The starting design was a helical minibinder of 86 residues, modelled against a pyridoxamine 5'-phosphate oxidase family protein from Nocardioides. Every structure and outcome described here was computed, and none was measured.

Target sequence: MPTLTSMSSSECWQQLGERGVGRIGFDRGRGPRIHPVDYAVHDRRIYVRTSRDSELADFVAMFGDGALVSFEVDQVTDVTDGRWSVLIAARIDTPPTDGEEAALEQPTPTPSGHRGFLVRLSPVEVTGRRLVEVPRGVTSRSTGGSS

Starting design: MRRERREEREERREEREEIRKKVRRYLRLIRELAEQYHPGISRETLSEIVRAAKRAMRFIVSAGFEGLPEVKEVQRQIDELEEHLR

Co-folded model of the target and the binder:
């Protein structure tokens, strides 16, 4: 019987790792939009690269500095340490320098004039939950010594 | 000698096409924001909608598209929304 437990902030960041796939939620005034995104983590901030033509890029351009977004990562497969989810409320902005971009991403050749659009999520609240299976042990005295 | 010039010309053409696509996209987004208006809308939500619409329009104007009839129509829609904030 699984038990739902809260995750500490440190556990949440451990589960996110350095990179992964998550979901970002944002609202342009017509209700939430949710998009899958590849992310990288640096100094407990989340970095997402998207195209300059994405809805996310439009959101940042229109709603601007410090707009609130939601970011979520989970593991729904019950093959390891159970299932977990991390939800982060964050403020989104465009990071200040290409230097941070270079430090977080391997340089890649791109056609002249074409560059991705990098956004940074600065967390306001980090919450996580984990379903932990109660161990089902084999109760044996292991008293094979009579054998 | 000027294979770079041809390549630069194609890049400029592609960039201008991308700008035009973004202008059309922003016009749609502004119209969608305007559609959210109803008499019961909160003043906070309406203010955010107007601010976002104005930011998108500033891009359209800076890209040089202010003179298009569809842009002028959308500008009127923004103005009408803003009047509801008074």
């Amino acid at each position: 019987m699984p038990t739902l437990t809260s995750m500490s902030s440190s556990e949440c960041w451990q589960q996110l790792g350095e990179r992964g796939v998550g979901r970002i939620g944002f609202d342009r005034g017509r209700g939430p939009r949710i998009h899958p995104v590849d992310y990288a983590v640096h100094d407990r901030r989340i970095y997402v690269r998207t195209s300059r033509d994405s809805e996310l890029a439009d959101f940042v351009a229109m709603f601007g500095d410090g707009a609130l977004v939601s970011f979520e990562v989970d593991q729904v497969t019950d093959v390891t340490d159970g299932r977990w989810s991390v939800l982060i409320a964050a403020r989104i902005d465009t990071p200040p320098t290409d230097g941070e971009e270079a430090a977080l991403e391997q340089p890649t050749p791109t056609p002249s004039g074409h560059r991705g659009f990098l956004v940074r999520l600065s967390p306001v609240e980090v919450t996580g939950r984990r379903l932990v299976e109660v161990p089902r042990g084999v109760t044996s005295r292991s008293t094979g010594g009579s054998s | 000698m000027r294979r770079e010039r041809r390549e630069e010309r194609e890049e400029r053409r592609e960039e201008r096409e991308e700008i035009r696509k973004k202008v059309r996209r922003y016009l749609r987004l502004i119209r969608e924001l305007a559609e959210q208006y109803h008499p019961g809308i909160s003043r906070e939500t309406l203010s955010e909608i107007v601010r976002a619409a104005k930011r998108a329009m500033r891009f359209i104007v800076s890209a040089g598209f202010e003179g298009l009839p569809e842009v002028k129509e959308v500008q009127r829609q923004i103005d009408e929304l803003e009047e509801h904030l008074r």

The binder faced the target with its first two helices. On helix 1, R25, Y26 and L29 gathered around target D58, while E32, E35 and Q36 met the target loop carrying G29 and R30. On helix 2, A52, R55 and A56 lay against target M62.

## Trial 1: E15V/A56F

E15, on helix 1, had no steady contact, and A56 rested on target M62. Predicted binding was weaker with E15V/A56F, so the starting design remained the running best. The variant could not be placed reliably on the target. A phenyl ring may have crowded the methionine, although the valine could also have contributed.

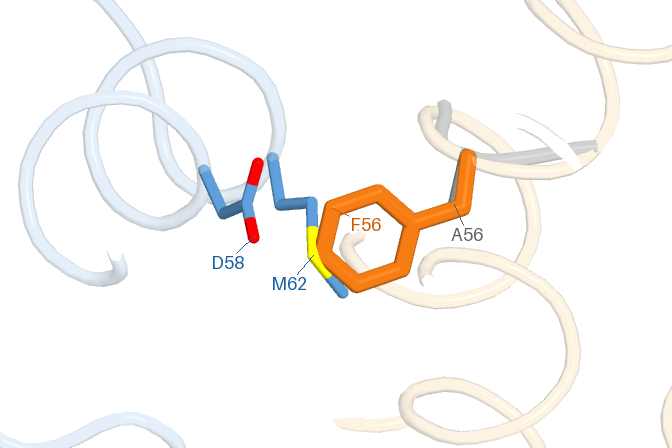
A56F superposed on the earlier pose near target D58 and M62, with the old side chain gray, the new one orange and target residues blue. Dashes in these pictures mark polar contacts in a single prediction; a bond that most other predictions lack is treated as absent in the text.

## Trial 2: Y26F/A56G

Y26F removed the hydroxyl from a ring lying against target D58, and A56G removed the methyl touching target M62. Predicted affinity increased, and both mutations were carried forward. F26 reached target A61 and M62 as well as D58, while G56 only grazed M62. Together they may have let the ring settle onto the nonpolar side chains of the target helix.

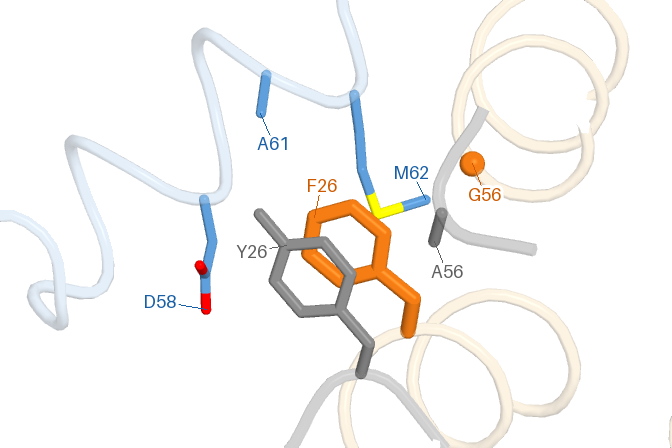
Y26F/A56G with target D58, A61 and M62.

## Trial 3: R55I

R55 lay along target M62 and G64 and hydrogen-bonded to the backbone of target A61 and M62. R55I was predicted to diminish binding sharply and was discarded. No dependable pose emerged. Isoleucine has neither arginine's reach nor its side-chain hydrogen-bond donors, which probably explains the loss.

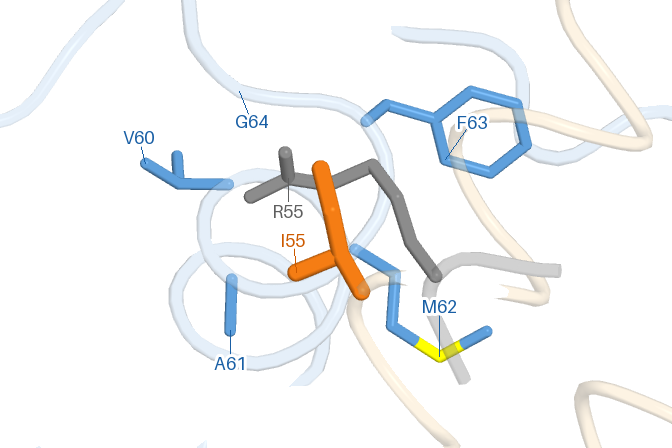
R55I with target V60, A61, M62, F63 and G64.

## Trial 4: R51S/G56D

R51 and G56, both on helix 2, only brushed target M62. The pair R51S/G56D was computed to be highly unfavorable, leaving the running best unchanged. The binding mode became uncertain. Pressing a carboxylate against methionine could carry a desolvation cost, but its effect was not separated from that of the serine.

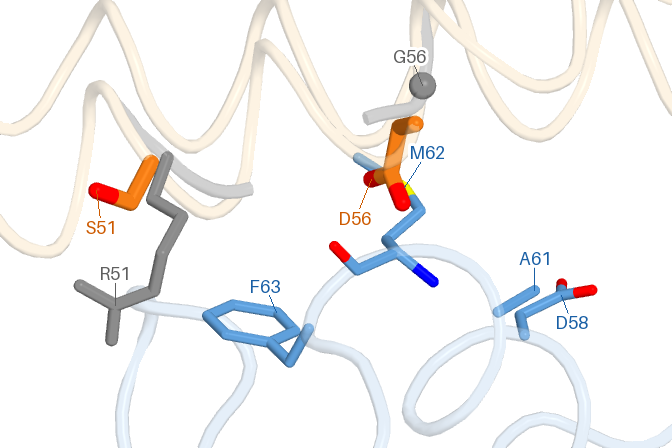
R51S/G56D superposed on the earlier pose near target D58, A61, M62 and F63.

## Trial 5: E32K/E35R

E32 lay against target R30, and E35 formed a salt bridge with it. Reversing both charges with E32K/E35R was expected to hurt greatly, and neither was kept. The model found no convincing arrangement, plausibly because positive side chains now confronted the target arginine.

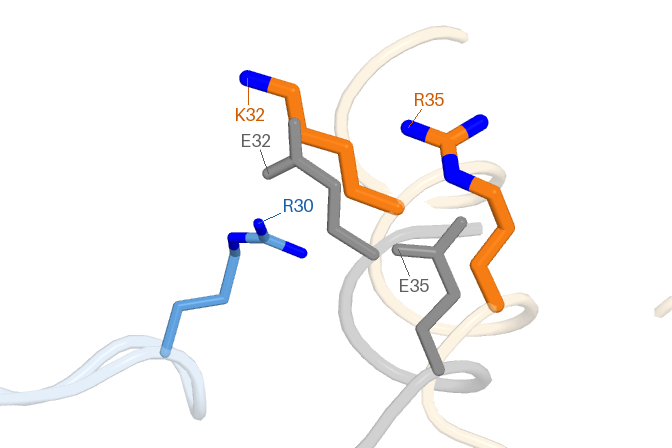
E32K/E35R with target R30.

## Trial 6: L29I/R51E

L29 sat against target R28 and M62, while R51 skimmed M62. L29I/R51E was predicted to boost binding and became the running best. I29 touched target D58 and M62, and E51 stayed peripheral. Binder Q36 gained a backbone hydrogen bond to target R28, and R55 exchanged its bond to target A61 for one to F63. A subtle reseating may have been responsible, but neither mutation can be credited alone.

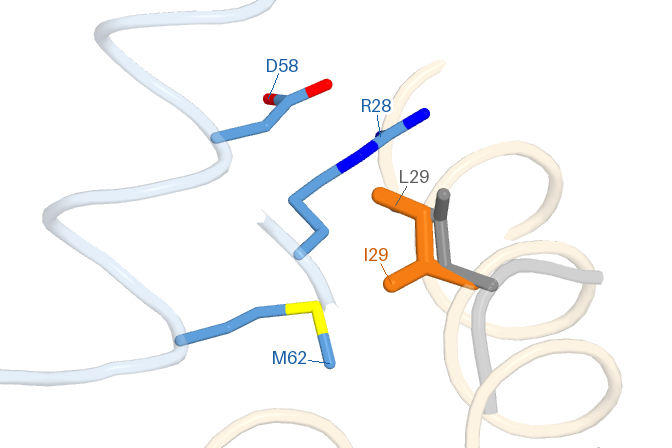
L29I with target R28, D58 and M62.

## Trial 7: I29W/A52L

I29W/A52L enlarged residues that touched target D58 and M62, and target F63, respectively. Predicted affinity decreased steeply, and the pair was dropped. W29 met target R28 and M62, L52 reached target G29 alongside F63, and binder K22 gained a salt bridge to target D58. However, Q36 lost its hold on the target loop, and R55 left target G64. The extra bulk probably displaced neighboring contacts.

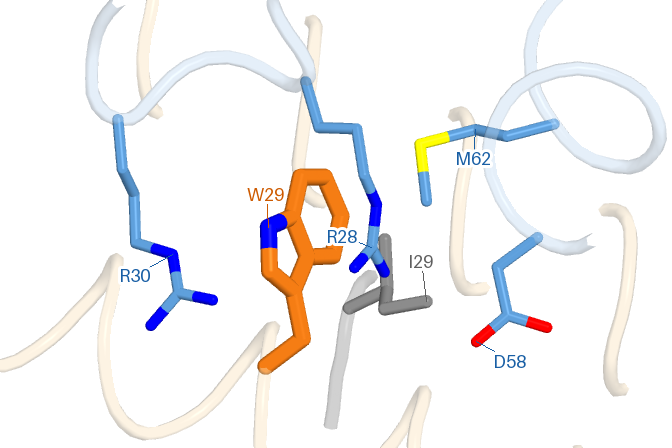
I29W with target R28, R30, D58 and M62.

## Trial 8: F26K/Q36L

F26 covered target D58, A61 and M62, while Q36 touched target G29 and bonded to the backbone of target R28. Predicted binding was far weaker with F26K/Q36L, so the running best stood. No reliable complex was obtained. Lysine might have paired with D58 but was presumably a poor substitute for the ring, and the leucine's share remained unknown.

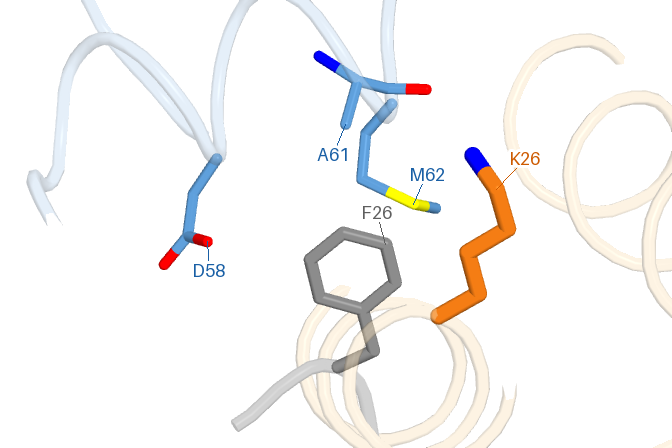
F26K with target D58, A61 and M62.

## Trial 9: F26Y

F26Y restored the hydroxyl to the ring spanning target D58, A61 and M62. This was computed to be unfavorable, and phenylalanine stayed. Y26 retained D58 and M62 but lost A61, and binder R28 came close to the like-charged target R28. Made alone, the mutation showed a preference for phenylalanine, perhaps because the hydroxyl kept the ring from seating against A61.

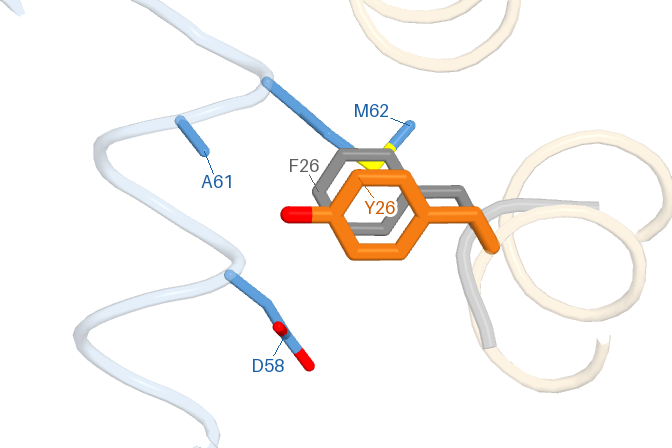
F26Y with target D58, A61 and M62.

## Trial 10: A53Y

A53, on helix 2, made only glancing contact with target M62. A53Y was expected to hurt severely and was set aside. Its pose was unresolved. Tyrosine may have overfilled the space beside the methionine or disturbed the packing of the binder's own helices.

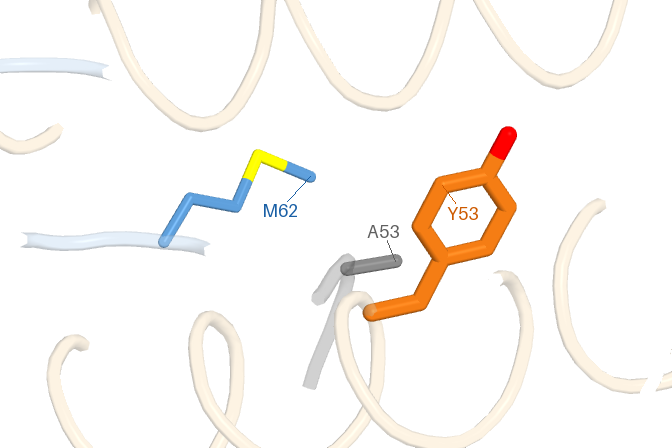
A53Y with target M62.

## Trial 11: I49Y

I49, a turn earlier on helix 2, had no persistent contact with the target. With I49Y, predicted affinity increased, giving a new running best. The tyrosine reached target G29 and binder E48 came against target F63, although Q36 lost its backbone hydrogen bond. Glycine leaves its backbone exposed, which likely offered the ring a surface that isoleucine could not reach.

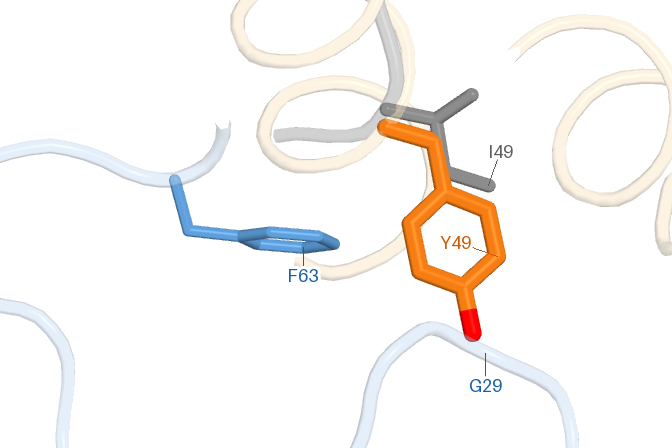
I49Y with target G29 and F63.

## Trial 12: E18H/Q36S

On helix 1, E18 lay near the like-charged target D53, and Q36 rested on target G29. Predicted binding was stronger with E18H/Q36S, and both were retained. H18 lay against target R52 and hydrogen-bonded to D53, while binder E15 gained a salt bridge to that arginine. S36 touched G29 and bonded to its backbone. Replacing a repulsion with a hydrogen bond was a plausible cause, though the pair left the credit undivided.

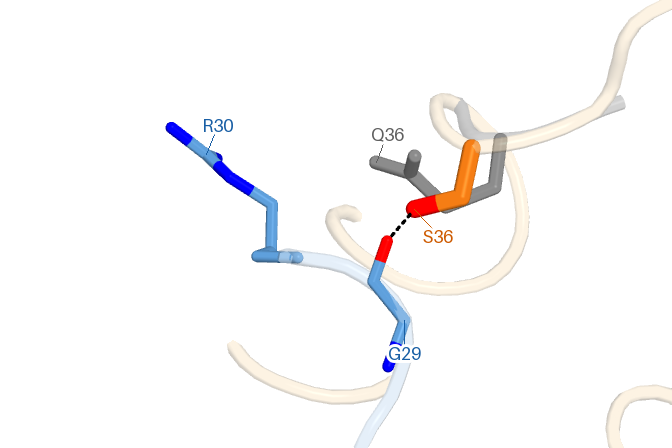
Q36S with target G29 and R30.

## Trial 13: F26N/E51R

F26 still spanned target D58, A61 and M62, and E51 scarcely met M62. F26N/E51R was predicted to diminish binding greatly and was not adopted. N26 touched only M62, while R51 remained marginal. The lost aromatic coverage was the more evident explanation, although the charge reversal may have mattered too.

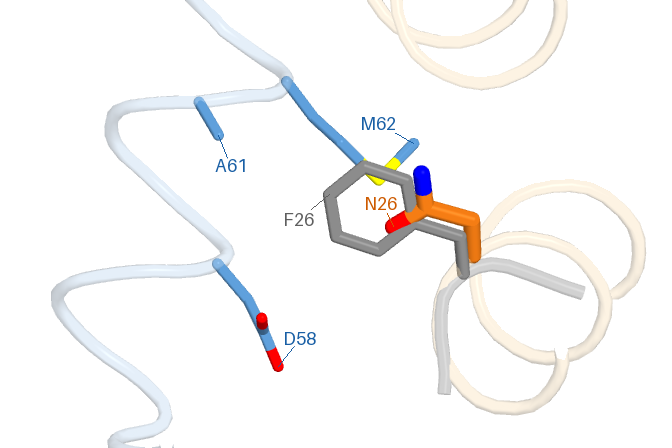
F26N with target D58, A61 and M62.

## Trial 14: Y49K/R55N

Y49 lay on target G29 and F63, and R55 bonded to the backbone of target M62 and F63. Y49K/R55N was expected to hurt, so the running best was kept. K49 bonded to the G29 backbone, and N55 held only M62. Binder L33 and E48 both lost F63, suggesting that the new hydrogen bond could not repay the looser packing around that target ring.

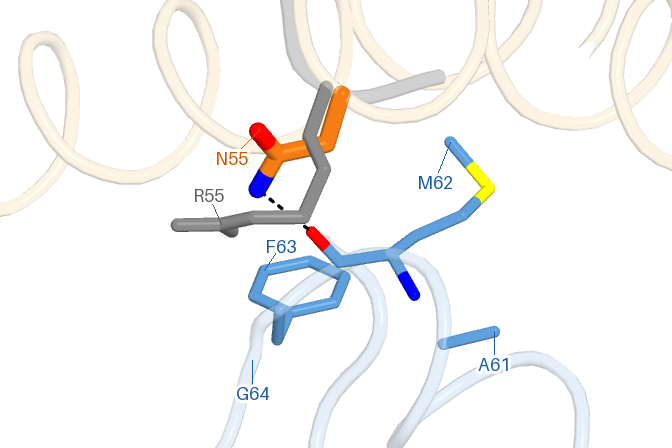
R55N with target A61, M62, F63 and G64.

## Trial 15: E32D/G56M

E32 now formed a salt bridge with target R30, while G56 hardly touched target M62. Predicted affinity decreased markedly with E32D/G56M, and both were abandoned. D32 made no lasting contact, apparently too short to reach the arginine. M56 met M62, but binder F26 lost it, as though the added side chain had wedged the surfaces apart.

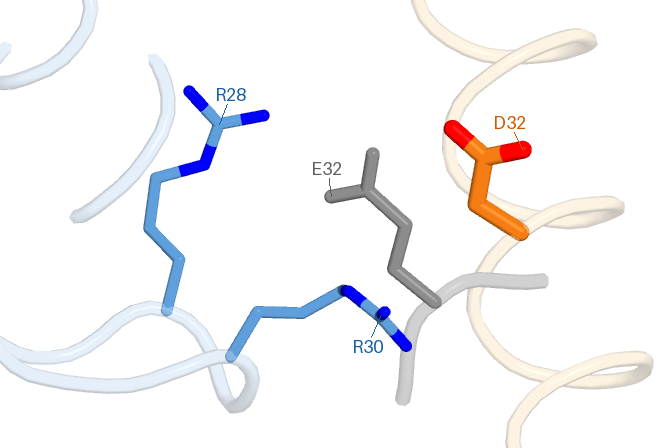
E32D with target R28 and R30.

## Trial 16: S36A

S36 touched target G29 and hydrogen-bonded to its backbone. S36A left predicted binding essentially unchanged, and serine was retained. A36 preserved the contact without the bond, implying that the hydroxyl added little overall.

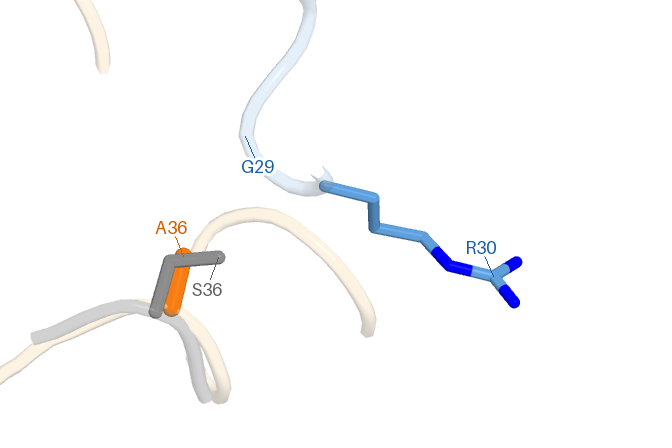
S36A with target G29 and R30.

## Trial 17: L33R/A52S

L33, on helix 1, lay against target R28 and F63, and A52 also touched F63. L33R/A52S was computed to be strongly unfavorable and was not carried forward. The variant had no trustworthy pose. Both mutations put polar groups beside the target phenyl ring, and R33 may also have been repelled by target R28.

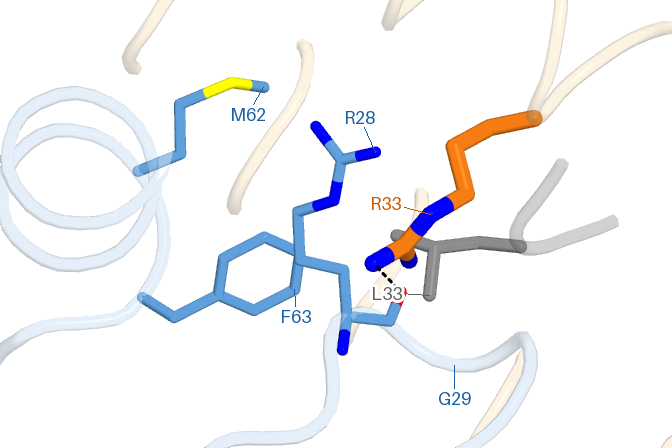
L33R with target R28, G29, M62 and F63.

## The final design

The best design overall came from trial 12 and carried E18H/Y26F/L29I/Q36S/I49Y/R51E/A56G. Its interface was modelled with confidence, and its predicted binding was far stronger than at the start.

Final design: MRRERREEREERREEREHIRKKVRRFLRIIRELAESYHPGISRETLSEYVEAAKRGMRFIVSAGFEGLPEVKEVQRQIDELEEHLR

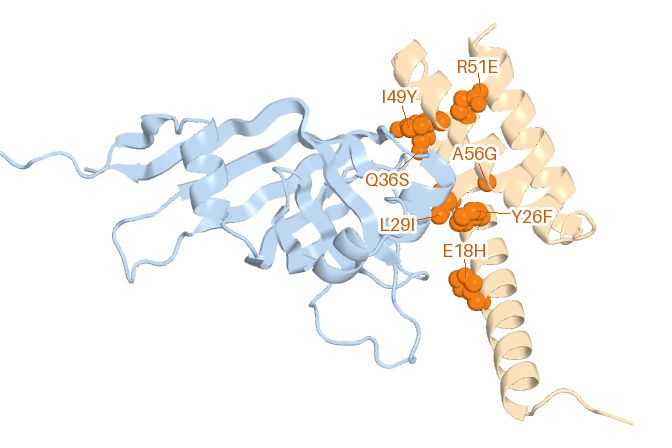
The final complex, with the target pale blue, the binder pale orange and side chains that differ from the start as orange spheres.

The predictions favored a close-fitting nonpolar center, with binder F26 and I29 over target M62, and L33, Y49 and A52 around target F63. Single mutations supported phenylalanine at binder position 26, tyrosine at 49 to reach target G29, and arginine at 55 to bond to the target backbone. At the edges, the favored design paired binder E32 with target R30, E15 with target R52, H18 with target D53, and R25 with target D53 and D58. Serine or alanine served about equally at position 36.

The predictions disfavored bulk at binder position 53. From paired mutations, and so less certainly, they also argued against enlarging positions 29, 52 and 56, placing polar groups at 26, 33 and 52, shortening E32, or facing target R30 with positive charge.